Designing a nanobody against the toxin HigB-2

A lysine stands out from a helix of the bacterial toxin HigB-2, a positive charge beside a patch of valines and leucines. What should a nanobody place against such a surface? All the structures and binding changes here come from computation, not from measurement.

Target: MVIKETSVFTKLVNELLDHESYRLLQLRLVADPEAGQLIPGTGGLRKIRWQGSGRGKRGGVRVIYYWAVREAVVLMLLMYGKNEQDDLTAAQKKVLVALVREEFR

Starting nanobody: QVQLQESGGGLVQAGGSLRLSCAASGSISDFDYVGWYRQAPGKQREFVAISFAGFINYAGSVKGRFTISRDNAKNTVYLQMNSLEPEDTAVYYCNVLRGKVDYWGQGTQVTVSA

Predicted structure:
Amino acid sequence: MVIKETSVFTKLVNELLDHESYRLLQLRLVADPEAGQLIPGTGGLRKIRWQGSGRGKRGGVRVIYYWAVREAVVLMLLMYGKNEQDDLTAAQKKVLVALVREEFR
Amino acid sequence: QVQLQESGGGLVQAGGSLRLSCAASGSISDFDYVGWYRQAPGKQREFVAISFAGFINYAGSVKGRFTISRDNAKNTVYLQMNSLEPEDTAVYYCNVLRGKVDYWGQGTQVTVSA
């Protein structure tokens, strides 16, 4: 099993989540790639809530990822602060689905 | 290839407002990550605001005061800065990530006097 990051995710994780908290998220997903809840209408995108250290500019985040079962890949797509948005719009779902398709074409 | 040009910086009194613009030479789409970063003298560059596919994130120090937006028809990214403080003094950089390639502008100076 491999964890891969989109370039967008790599920038976001560096800004929004401390290194130790991200390491724990990676361990959680290696242990259970289905830990996140399926997002309806996306063909398999998942959302998981995660906590940072709780200090400074970083806090709780939402992480969007895709578990590619055939490839044995967890694709980390996006991260955002929990207070910025709760639900994805249809337009947002389309962009994220397109990112998955580009990664696995 | 994307070329970025920031404008709208300048000198402003504390409590004032500025609007930064970042003009892109090529089309910007919802698949592009766009952001504003800043760097004060002797400090590391820090993120200010990030937008991707309608998801927006702000640095804690500017949340509630700054607003990132974009106008795809004009290929322009904006940063509205309200309630400016002397600590906001920095060079502000526009950033676009397309695929795996980062593009950066040359920066615009913002100076907030007490």

Numbering runs sequentially along each chain, with no antibody scheme. The lysine is target K11, and the nanobody meets it with N95 and D102. Mutations always belong to the nanobody, and each variant is built on and compared with the working design, the best so far.

What does A53P+K100Q+D102Y do? In CDR2, A53 touches target V95 and makes a backbone hydrogen bond to Q92; in CDR3, K100 grazes target S7 and D102 forms a salt bridge with K11. The variant ranks far lower, with no reliable placement. Proline cannot donate a backbone hydrogen bond and tyrosine lacks aspartate's charge, so either could be responsible.

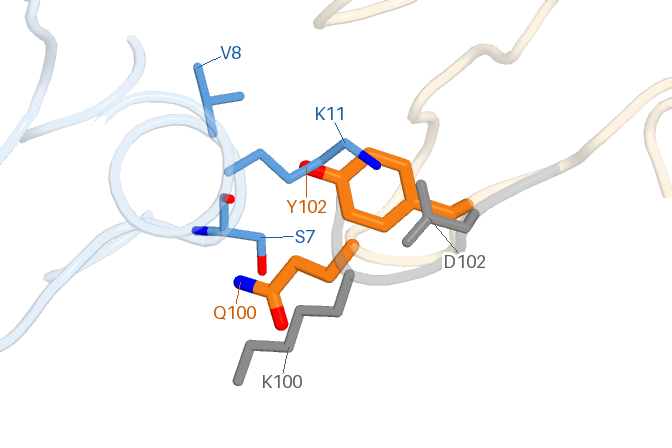
D102Y and K100Q laid onto the earlier pose near target S7, V8 and K11, with old side chains gray, new ones orange and target residues blue. Each close-up shows one of several predicted models, with close polar atoms joined by dashes; the text follows the consensus of the predictions, so the two can differ.

How does L97F fare, where the CDR3 leucine rests against target S7, V8 and K11? Predicted binding is about the same, and the leucine stays. The ring keeps those partners, while nanobody Y37 gains a hydrogen bond to target E15 and N95 loses its bond to K11, changes that may cancel.

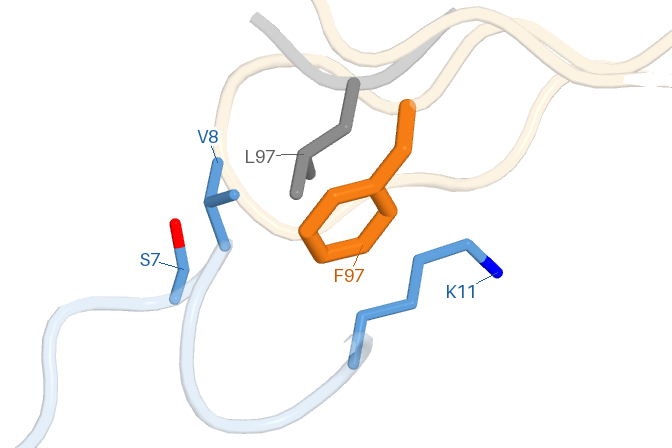
L97F beside target S7, V8 and K11.

What about Y58N+N95F+G99E? Y58 in CDR2 brushes target E84, while in CDR3 N95 hydrogen-bonds to K11 and G99 brushes S7. The combination is computed to be strongly unfavorable and yields no trustworthy complex. Phenylalanine cannot make the hydrogen bond to the lysine, though the other mutations may matter as much.

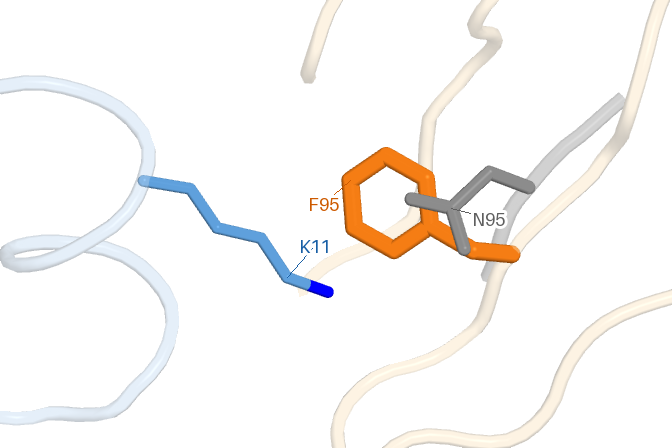
N95F beside target K11.

How does L97Y+K100L+D102Q compare, changing the CDR3 residues that face target S7, V8 and K11? Predicted binding is far weaker, and the pose is uncertain. Again the salt bridge loses its acidic partner, a plausible cause that is not isolated here.

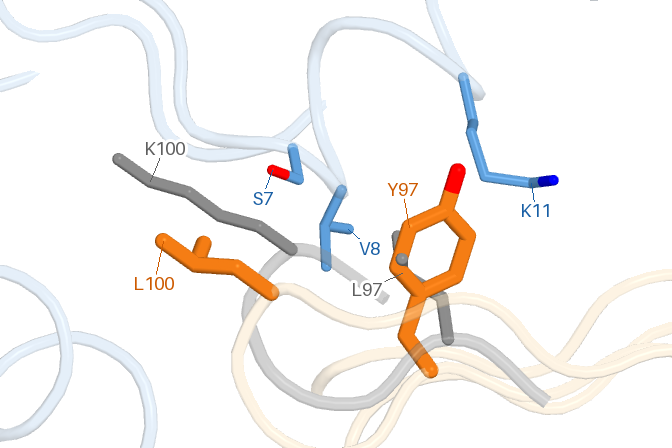
L97Y and K100L laid onto the earlier pose near target S7, V8 and K11.

What happens with L97R alone, in the leucine's spot by target S7, V8 and K11? It is expected to hurt badly, with no dependable binding geometry. A positive charge probably suits neither the greasy valine nor the lysine.

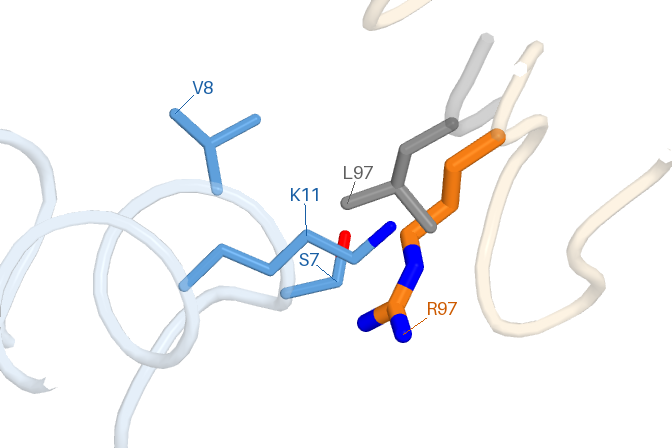
L97R beside target S7, V8 and K11.

What follows from F55P, when the CDR2 ring lies against target L78, Y80, Q85, L88, Q92 and L96? It ranks higher and becomes the working design. Proline only skims target Q85 and Q92, but nanobody A53 now meets A91 and Q92, and I56 reaches L12. The contacts hardly explain the gain; perhaps proline settles the loop differently.

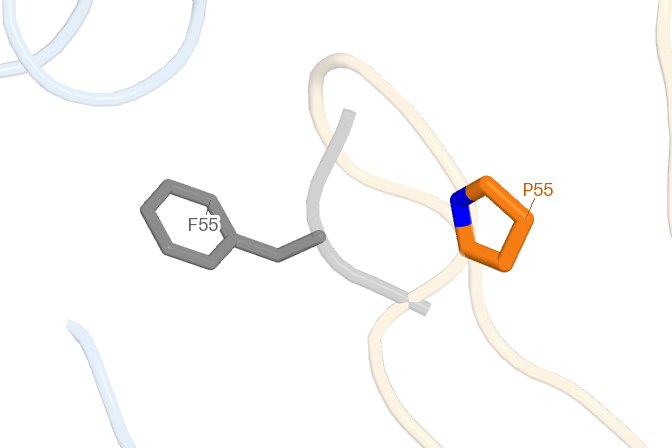
F55P, with the old binder laid onto the new pose and no target residue near enough to draw.

And K100Y, replacing the lysine that just reaches target S7? It is predicted to improve binding and is kept. Tyrosine sits more fully against S7; elsewhere, nanobody D32 replaces F31 against target V95, and F52 gains L96. The ring's broader surface may help, as may removing a positive charge near target K11.

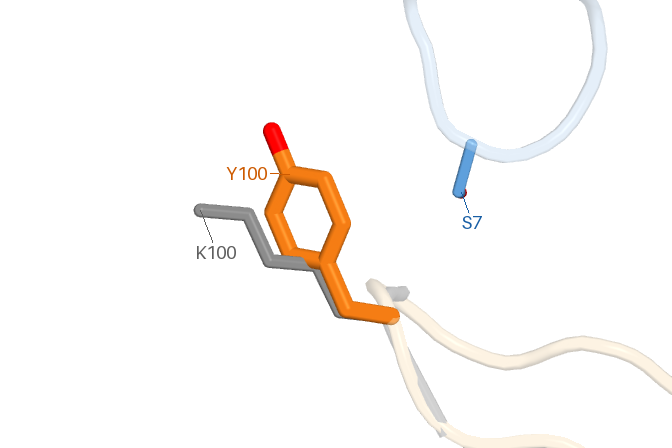
K100Y beside target S7.

What does Y33F do in CDR1, where tyrosine contacts target V8, K11 and L12? The variant ranks much lower and cannot be placed with confidence. Only a hydroxyl is removed, and it had no identified hydrogen bond to the target, so the contacts leave this unexplained.

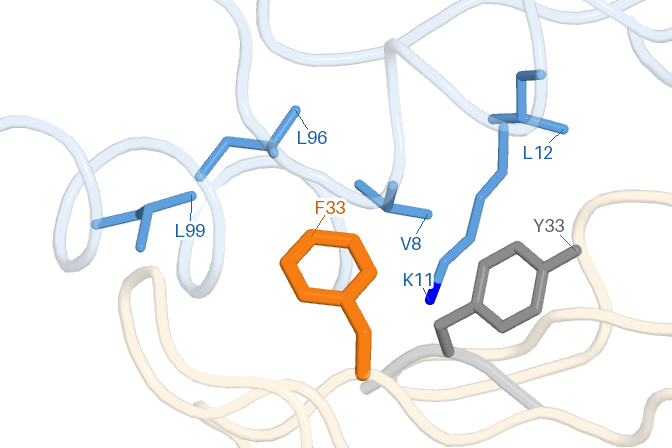
Y33F among target V8, K11, L12, L96 and L99.

What of adding a hydroxyl with F52Y? This CDR2 residue nestles among target V8, L78, V95 and L96, its backbone bonded to Q92. The mutation is computed to be highly unfavorable, leaving the pose unresolved. A polar tip is probably hard to accommodate in such a hydrophobic pocket.

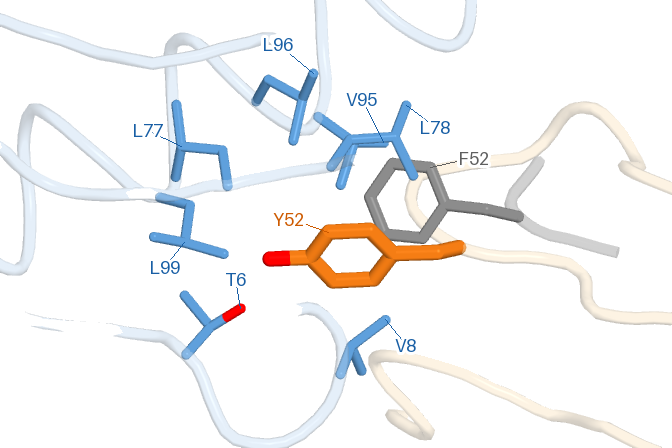
F52Y among target T6, V8, L77, L78, V95, L96 and L99.

How does Y33F+P55F+N57S turn out? Y33 contacts target V8, K11 and L12, P55 skims Q85 and Q92, and N57 in CDR2 touches L16 and Y80 and bonds to the G81 backbone. Predicted binding is stronger, and all three are carried forward. The pose shifts: F33 meets target V8, V95 and L99, the restored F55 covers L78, Y80 and Q92, and S57 hydrogen-bonds to E84. Since Y33F alone ranks much lower, its effect seems to depend on its companions, perhaps through the more hydrophobic surroundings of the new pose.

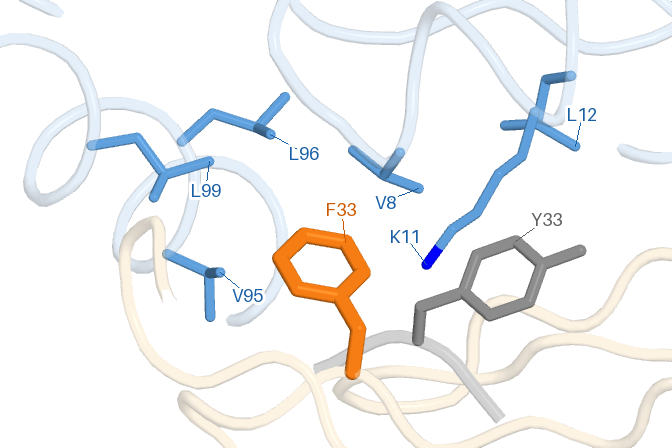
Y33F among target V8, K11, L12, V95, L96 and L99.

What does L97F do now, with the leucine touching target S7 and V8? It is predicted to impair binding severely, and no credible pose emerges. The same mutation was neutral earlier, so room for the ring may depend on its neighbors.

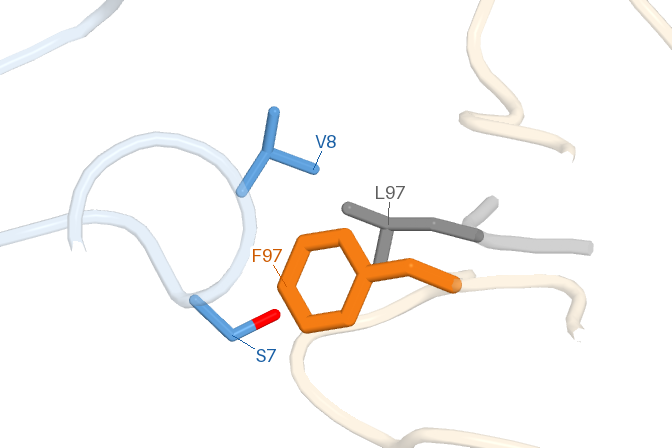
L97F beside target S7 and V8.

Where does Y58E lead, given the tyrosine's light contact with target E15 and E84? It ranks far lower. The pose moves, nanobody E58 makes a backbone hydrogen bond with target R58, and F33 trades V95 and L99 for K11 and L12. Repulsion from the target's glutamates could drive this move.

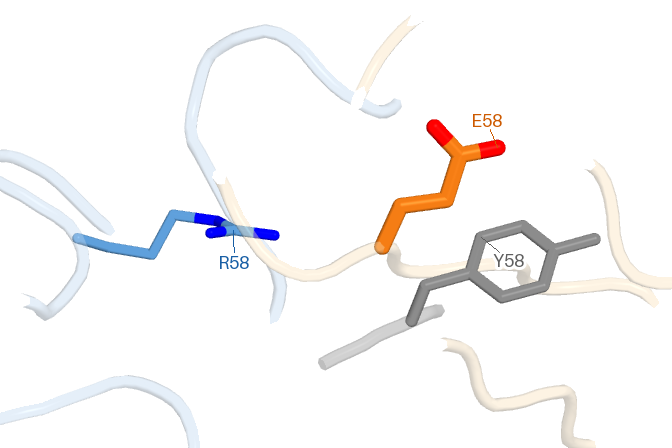
Y58E beside target R58.

What comes of F31W+I56L+G99E? F31 in CDR1 leans on target K94, V95 and A98, I56 in CDR2 grazes E84, and G99 grazes L99 and E102. Predicted binding is much weaker, with no convincing arrangement. Tryptophan may be too bulky, or the new glutamate may repel target E102; the causes cannot be separated.

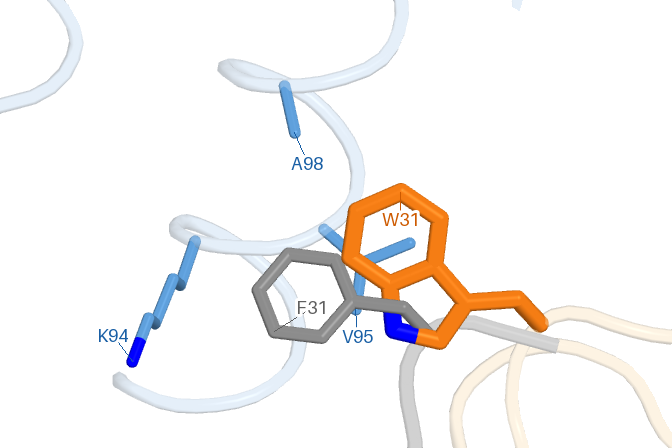
F31W beside target K94, V95 and A98.

How about F31T+I50L+L97F? F31 lies along target K94, V95 and A98, I50 in CDR2 touches V8, and L97 touches S7 and V8. The set is computed to be favorable and becomes the working design. T31 keeps target V95, L50 reaches L12, and F97 spans V8 and L99, while framework F47 and W104 gain L12 and K11. The other mutations may let the ring fit where alone it did not, though none can take sole credit.

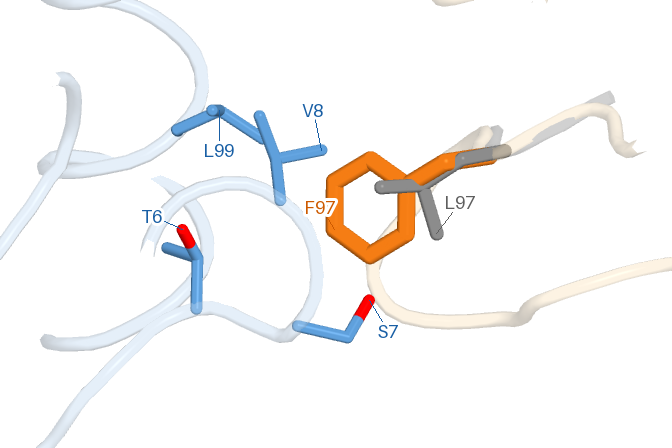
L97F among target T6, S7, V8 and L99.

What is the effect of F52L+I56Y+Y100W? F52 contacts target L78, Q92 and V95, I56 brushes E84, and Y100 lies against L99, E102 and E103, bonding to the L99 backbone. The variant is expected to hurt greatly. W100 adds target T6 and L75, and Y56 still only brushes E84, but L52 retains just V95 and nanobody N95 loses its bond to K11. These losses probably outweigh tryptophan's extra reach.

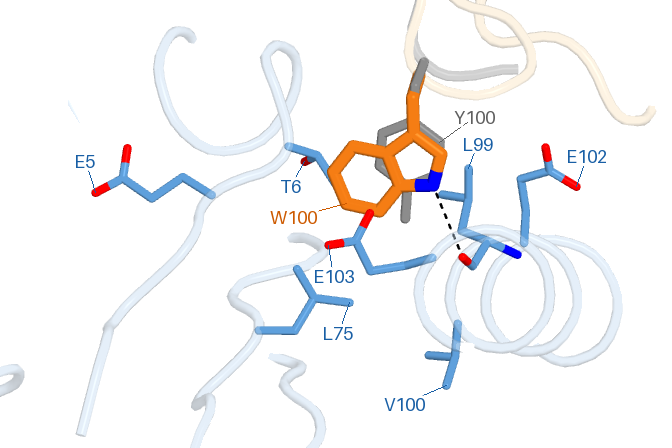
Y100W among target E5, T6, L75, L99, V100, E102 and E103.

And A53S+F55L+F97N? A53 touches target A91 and Q92, F55 covers L78, Y80 and Q92, and F97 spans V8 and L99. This ranks far lower. S53 keeps only the backbone bond to Q92, L55 exchanges Q92 for Q85, and N97 bonds to S7 and keeps V8 but releases L99. Nanobody F33 also loses target V95 and L99, suggesting that the hydrophobic cluster loosens.

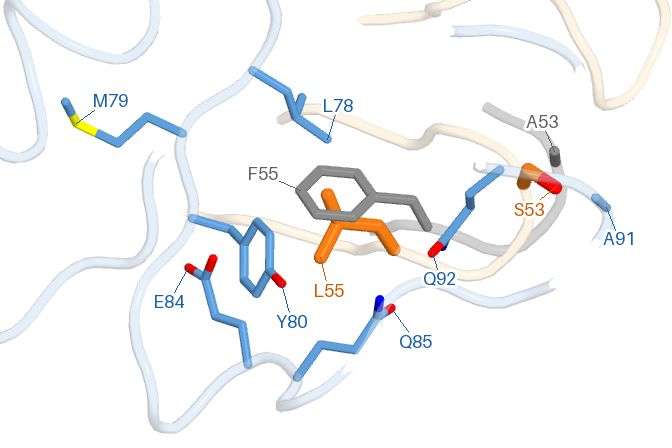
F55L and A53S near target L78, M79, Y80, E84, Q85, A91 and Q92.

The best design overall carries F31T+Y33F+I50L+N57S+L97F+K100Y. It ranks far higher than the start, and its interface is predicted with confidence.

Final nanobody: QVQLQESGGGLVQAGGSLRLSCAASGSISDTDFVGWYRQAPGKQREFVALSFAGFISYAGSVKGRFTISRDNAKNTVYLQMNSLEPEDTAVYYCNVFRGYVDYWGQGTQVTVSA

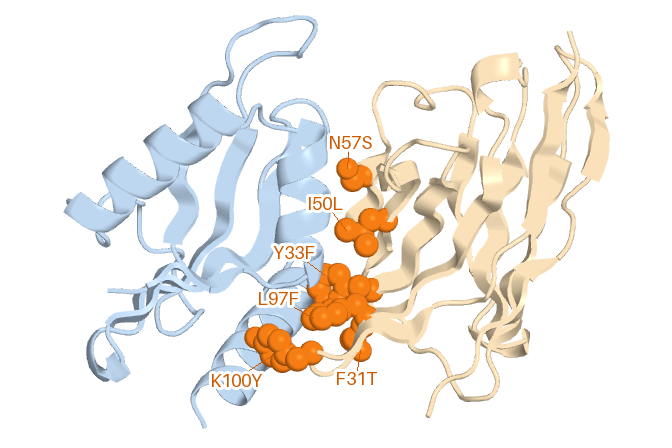
The final complex, with the target pale blue, the nanobody pale orange and side chains that differ from the start as orange spheres.

So what does this target want? The predictions favor hydrophobic cover for target V8, L12, L78, V95 and L99, supplied by nanobody F33, F47, L50, F52 and F97, with a tyrosine at 100 reaching target E102 and E103. They favor keeping polar N95 and acidic D102 at target K11, and the backbone bond from A53 to target Q92, although these were never changed singly. Nanobody S57 offers target E84 a hydrogen bond, and position 55 takes phenylalanine or proline depending on context.

The predictions disfavor tyrosine at nanobody position 52, arginine at 97 and glutamate at 58. They support phenylalanine at 33 and 97 only alongside other mutations, so those positions are best judged together with their neighbors.